# Fitting a nanobody to a PIN domain

The nanobody covered a mostly helical surface of a PIN domain-containing protein from Bacillota, where a hydrophobic patch lay beside a polar, charged stretch.

Target: MRILIDTNVIMDIIQRREPFFADSYQAFRKAIENDVECLISASAATDIFYILRKAFQSAQKAKDRIEQLSQLVTFADVQSVDIHTALMRSMPDFEDAVVDAVAERNGASYILTRNIKDFAGSSVPAITPTEFLKK

Starting nanobody: QVQLQESGGGLVQAGGSLRLSCAASGSISSFSSNDWDRQAPGKQRELVATINSRGATDYADSVKGRFTISRDNAKNTVYLQMNSLKPEDTAVYYCNAEYNNLLWDRETYWGQGTQVTVSS

Here is the predicted structure of the unmutated complex.
């Protein structure tokens, strides 16, 4: 099984964002321990770096976290075809439509996110960390 | 449980040098990073220098070229060599160590701090 993980879930874990940390952490840990293939979009890596560089006050510490992340997830390429697909989606936010397009092209079963409403109209179904833990 | 103890702080004239030491009660070779932070009165704690397990370093812009972080695994000690000190370097300096076994298995240990005062 493959899942695409939304940036906010990753940030919950890395930055220990309360009250979301426990469910996001346990959902991700469960996925890894059950050999679920975890994807994030490659464009999310630069967003994560930007947030972490500011939080840690260090590019090296941000890079170290990206390297740790790369040992657990696959950075899925974002291709021009994903942009074209996203433009055809009726979703609230274009960036989320691109995430959905990447997830669909990679055969993901779910998009793991806290923000289910942001994925209304997505091709790949959205699931929360809490819902994923019930599986 | 690892304990960290800073030493080497004190009063120094502007342009002078100090070397801070952070002695660990256990092996430092297992830490994923060792940091020096500082906090001046009324300000937030800021990162000064960091070194990871592979020896890669990073520094705050305000101290680049003047400060050097290093580790001695045999002595279980992390150092901060501070040269060309300025009055704005006056702060309590804290060492910390991060034990990290991937993203989700992280522990951070802090020292009690050592005062550095740079007079003009």
């Amino acid at each position: 099984m493959r899942i695409l993980i939304d940036t906010n879930v990753i940030m919950d874990i890395i930055q220990r964002r309360e009250p979301f940390f426990a469910d996001s952490y346990q959902a991700f840990r469960k996925a890894i321990e059950n050999d679920v293939e975890c994807l994030i979009s490659a464009s999310a890596a630069t967003d994560i770096f930007y947030i972490l560089r500011k939080a840690f006050q260090s590019a090296q510490k941000a890079k170290d976290r990206i390297e740790q992340l790369s040992q657990l997830v696959t950075f899925a390429d974002v291709q021009s075809v994903d942009i074209h697909t996203a433009l055809m989606r009726s979703m609230p936010d274009f960036e989320d439509a691109v995430v959905d397009a990447v997830a669909e092209r990679n055969g993901a079963s779910y998009i793991l996110t806290r923000n289910i409403k942001d994925f209304a109209g997505s091709s790949v179904p959205a699931i929360t960390p809490t819902e994923f833990l019930k599986k | 449980q690892v304990q960290l103890q800073e030493s080497g702080g004190g009063l120094v004239q502007a342009g002078g040098s100090l070397r801070l030491s952070c002695a660990a009660s256990g092996s430092i070779s297992s830490f994923s990073s060792n940091d020096w932070d500082r906090q001046a009165p009324g300000k937030q704690r800021e990162l000064v220098a960091t070194i990871n397990s592979r020896g890669a370093t990073d520094y705050a812009d305000s101290v680049k070229g003047r400060f050097t972080i290093s580790r001695d695994n045999a002595k279980n000690t992390v150092y901060l060599q501070m040269n060309s000190l300025k009055p704005e370097d006056t702060a309590v300096y804290y060492c910390n160590a991060e034990y990290n076994n991937l993203l989700w298995d992280r522990e951070t240990y802090w020292g009690q701090g050592t005062q550095v005062t740079v007079s003009s």

All structures and binding outcomes here came from a prediction model, not from experiments. Numbering is sequential along each chain, with no antibody scheme. Each round changed the template, meaning the best design so far.

## Round 1

A56->I + W104->L + D105->V raised computed binding. In CDR3, W104 had rested on target Y25, F28 and L72. The smaller leucine kept F28 and L72 and added target I14, Q68 and L69. V105 packed against target F21 and Y25, where aspartate had made no lasting contact, while position 56 stayed on target Q60. Better hydrophobic coverage probably helped, and the trio became the template.

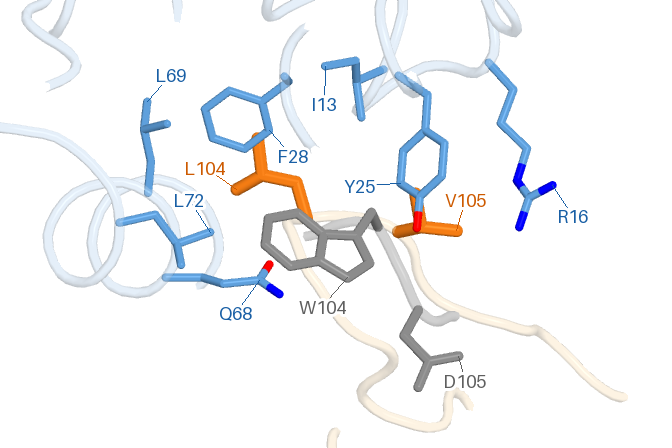
W104->L and D105->V near target Y25, F28 and L69, with old side chains gray, new ones orange and target residues blue. Throughout, dashed lines are the polar contacts of just the one model drawn; some don't hold up in repeat predictions, and the text doesn't count them.

## Round 2

L103->E + L104->V + R106->H was predicted to be neutral, leaving the template in place. Position 103 traded target F28, R29 and I32 for L72, and V104 lost leucine's contacts. Polar gains may have compensated: H106 hydrogen-bonded to target R65 and Q68, and binder E98 paired with R65.

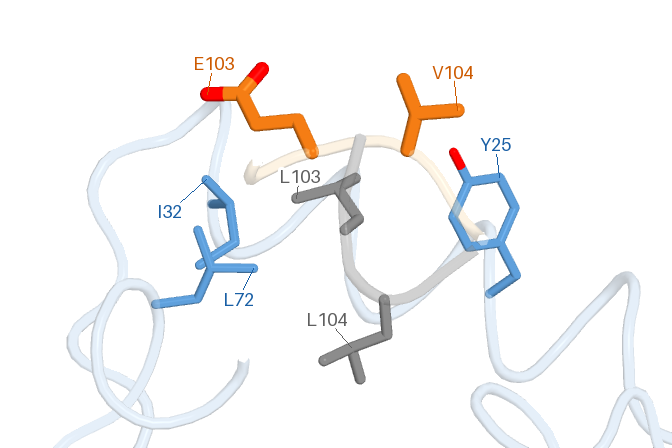
L104->V and L103->E near target Y25, I32 and L72, with the old binder laid onto the new pose.

## Round 3

With D35->W + I56->H + L104->R, computed binding fell sharply, and the complex could not be modelled reliably. Plausible causes included removing D35's salt bridge to target K61 and putting a charge where L104 had met hydrophobic side chains.

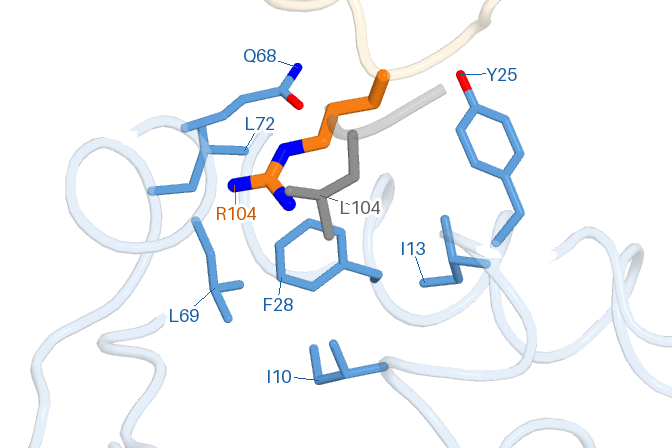
L104->R laid onto the earlier pose, near target F28, L69 and L72.

## Round 4

D35->E + L102->I + L103->I was predicted to be deleterious. E35 kept the bridge to target K61, and position 102 had little contact to lose. I103 held target R29 but lost F28 and I32, perhaps because isoleucine branches closer to the backbone.

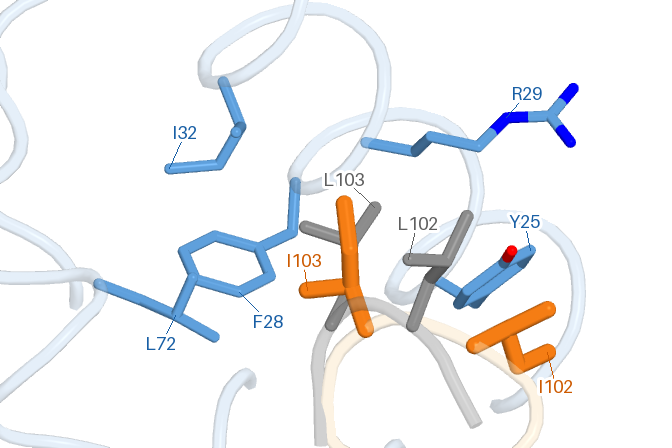
L103->I and L102->I near target F28, R29 and I32.

## Round 5

Computed binding went down with D58->E + N100->R + N101->D. E58 preserved aspartate's hydrogen bonds to target S58 and the backbone of A59 and Q60. D101 bonded to target Q68, while R100 found no partner. Binder T50 slipped off target K61, but the contacts offered no clear explanation.

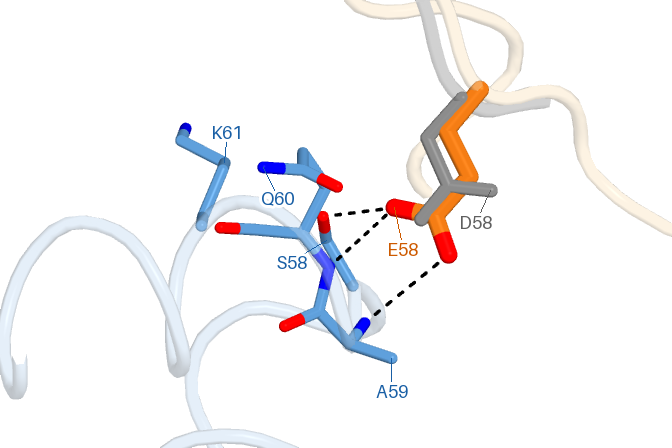
D58->E beside target S58, A59 and Q60.

## Round 6

S33->D + N100->E + R106->I left computed binding about level. Both new acids formed salt bridges with target R65, and I106 packed against it, replacing a like charge. However, D33 sat near the negative target D64, and binder L104 lost its backbone bond to R65. These effects may have cancelled, and the template stayed.

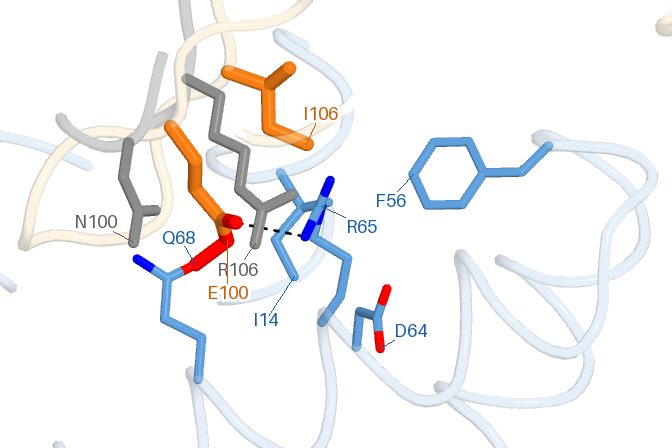
R106->I and N100->E near target R65 and Q68.

## Round 7

D58->Y + E98->L + N100->D was predicted to be strongly deleterious, and no dependable pose emerged. D58 had hydrogen-bonded along target S58 to Q60, and E98 had paired with target K61. Replacing both acids with bulky, uncharged residues may have undone that polar attachment.

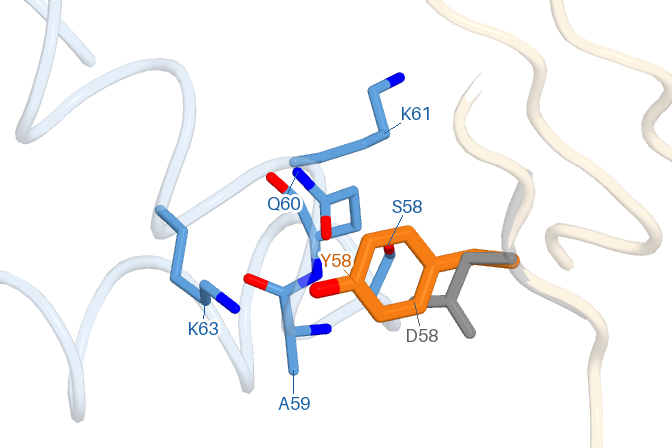
D58->Y laid onto the earlier pose, beside target S58, A59 and Q60.

## Round 8

S33->G + D58->Y + L104->M sent computed binding far down, again without a trustworthy pose. S33 had only grazed target K61, making the other changes likelier causes. Tyrosine cannot copy a carboxylate's hydrogen bonding, and flexible methionine may have fitted the hydrophobic patch poorly.

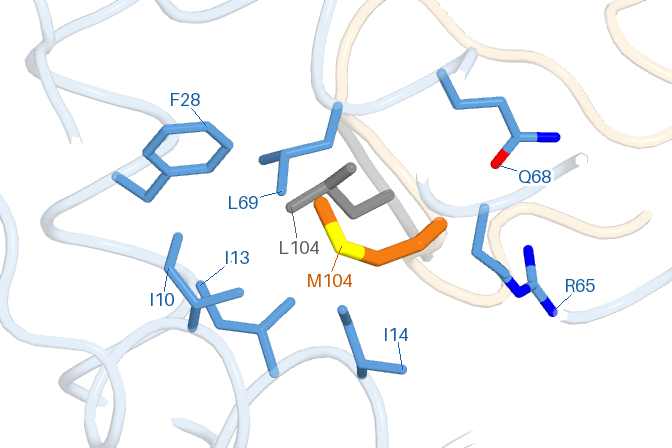
L104->M near target I14, F28 and L69.

## Round 9

S30->G + F31->L + R106->T was predicted to be beneficial and became the template. Neither CDR1 position made steady contact, before or after. T106 kept arginine's backbone hydrogen bond to target R16 without placing a positive charge beside target R65. That relief may have helped, although histidine and isoleucine had brought no net gain in other combinations.

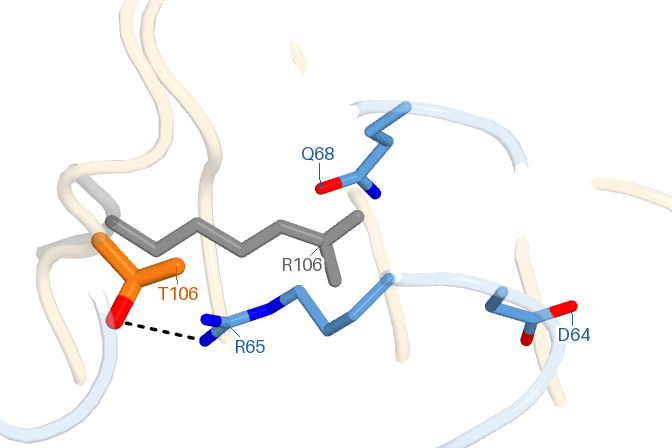
R106->T near target R65 and Q68.

## Round 10

Computed binding dropped steeply with N52->Y + L104->M + V105->I, leaving the pose uncertain. N52 had hydrogen-bonded to target D64, while L104 and V105 had covered the hydrophobic patch. Methionine at 104 had now accompanied both this fall and round 8's, though never alone.

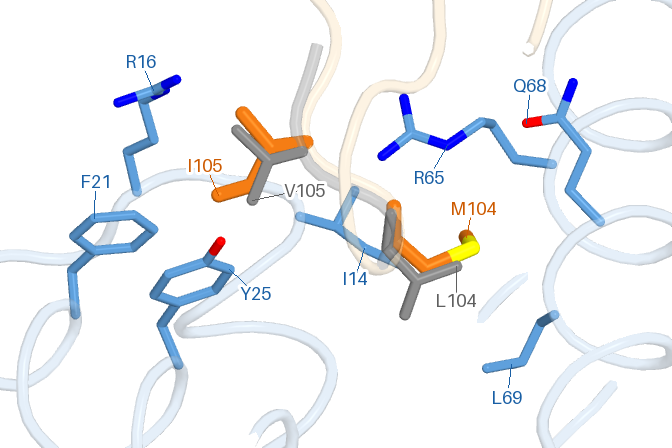
L104->M and V105->I near target F21, Y25 and L69.

## Round 11

S32->L + N101->Q + L102->G pushed computed binding up and was carried forward. L32 packed against target Q68, which serine had not engaged and binder L104 now released. Positions 101 and 102 gave up only glancing contacts, and binder E98 lost its bridge to target K61. The new packing or glycine's flexibility could have contributed.

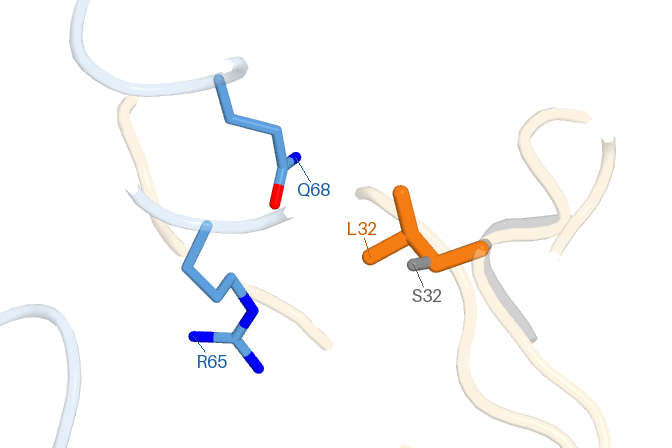
S32->L near target R65 and Q68.

## Round 12

T50->N + R54->E + T106->M was predicted to be deleterious. R54 had formed salt bridges with target D64 and E67, whereas glutamate faced E67 with a like charge, a likely penalty. M106 swapped hydrogen bonds to target R16 and R65 for packing on R65 and Q68. Position 50 stayed on target K61.

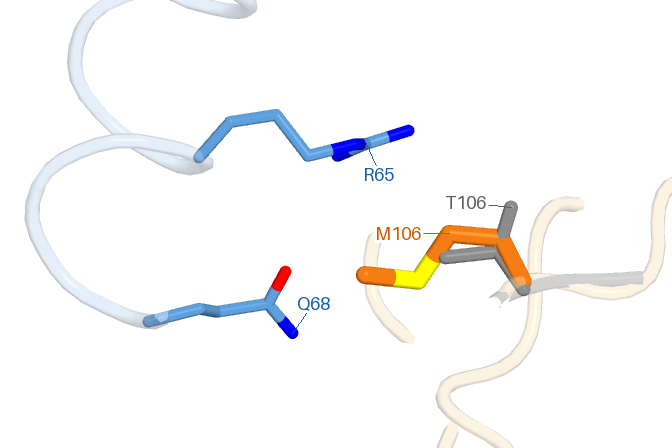
T106->M near target R65 and Q68.

## Round 13

For I56->V + E98->D + L104->F, computed binding declined. V56 still touched target Q60, and the shorter acid at 98 switched from target R65 to K61. F104 kept most of leucine's partners, exchanging target I10 for I13. The ring may have fitted less comfortably, but the contacts did not settle the cause.

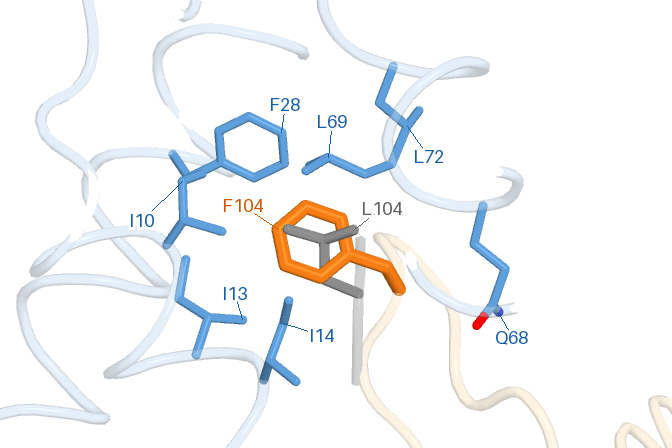
L104->F among target I10, I13, F28 and L69.

## Round 14

The prediction for L32->W + D35->E + E98->A was neutral, so the template stood. Tryptophan extended position 32's packing from target Q68 to D64 and R65, possibly offsetting the loss of E98's bridge to R65. E35 still paired with target K61.

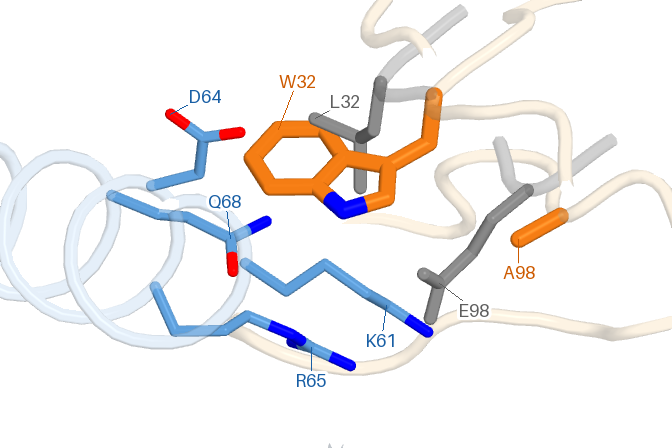
L32->W and E98->A near target D64, R65 and Q68.

## Round 15

D35->E + R54->N + L104->S lowered computed binding. E35 retained target K61, but N54 lost the bridges to target D64 and E67. Small, polar S104 shed all of leucine's packing and made only a backbone bond to target R65. Either loss could have mattered.

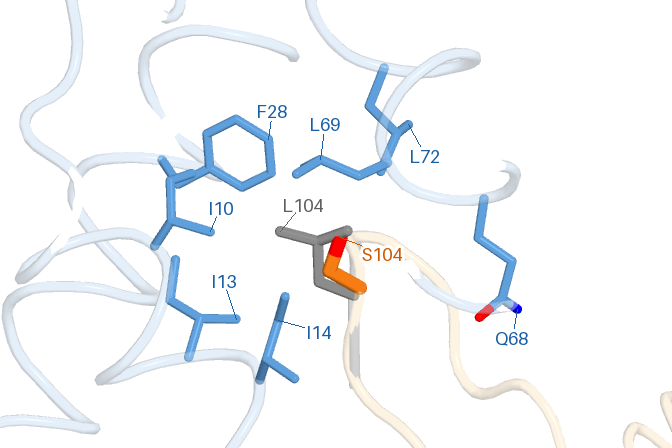
L104->S near target I14, F28, L69 and L72.

## Round 16

L31->F + L32->G + L103->Y was predicted to be neutral and was not kept. Y103 preserved leucine's packing on target Y25, F28, R29 and I32 and added a hydrogen bond to target E33. That may have balanced G32's loss of target Q68. Position 31 remained uninvolved.

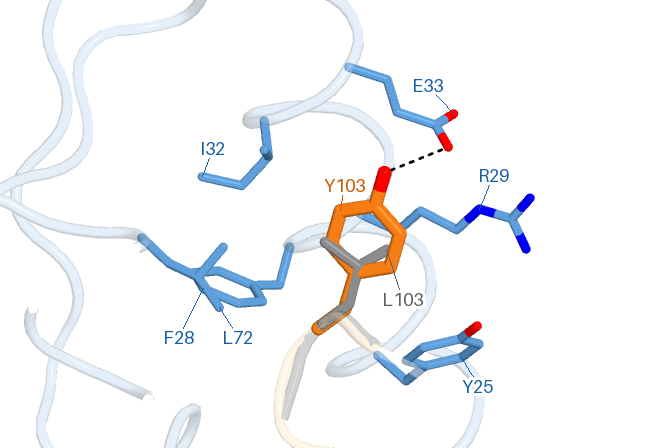
L103->Y near target F28, I32 and E33.

## What this target wants

The best design came from round 11 and combined the changes of rounds 1, 9 and 11. Its predicted binding was far better than the start's, with a confidently modelled interface.

Final nanobody: QVQLQESGGGLVQAGGSLRLSCAASGSISGLLSNDWDRQAPGKQRELVATINSRGITDYADSVKGRFTISRDNAKNTVYLQMNSLKPEDTAVYYCNAEYNQGLLVTETYWGQGTQVTVSS

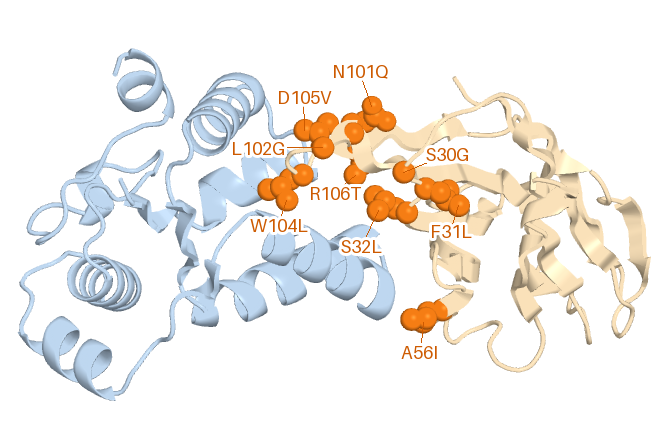
The final complex, with the target pale blue, the binder pale orange and side chains differing from the start as orange spheres.

Changes always came in groups, so individual preferences remained inferences. On the target's hydrophobic patch, the predictions favored binder L103, L104 and V105. Position 103 also accommodated tyrosine. At 104, valine featured in a neutral round, while arginine, methionine, phenylalanine and serine appeared only in designs with lower computed binding.

On the polar side, they favored a binder acid at 35 for target K61, N52 and R54 for target D64 and E67, and D58 for target S58 to Q60. Binder I56 packed on target Q60, L32 covered target Q68, and small, uncharged T106 bonded to target R16 and R65. Binder E98 appeared replaceable. The predictions argued against tyrosine at 52 or 58, giving up arginine at 54, and putting charge or polarity at 104.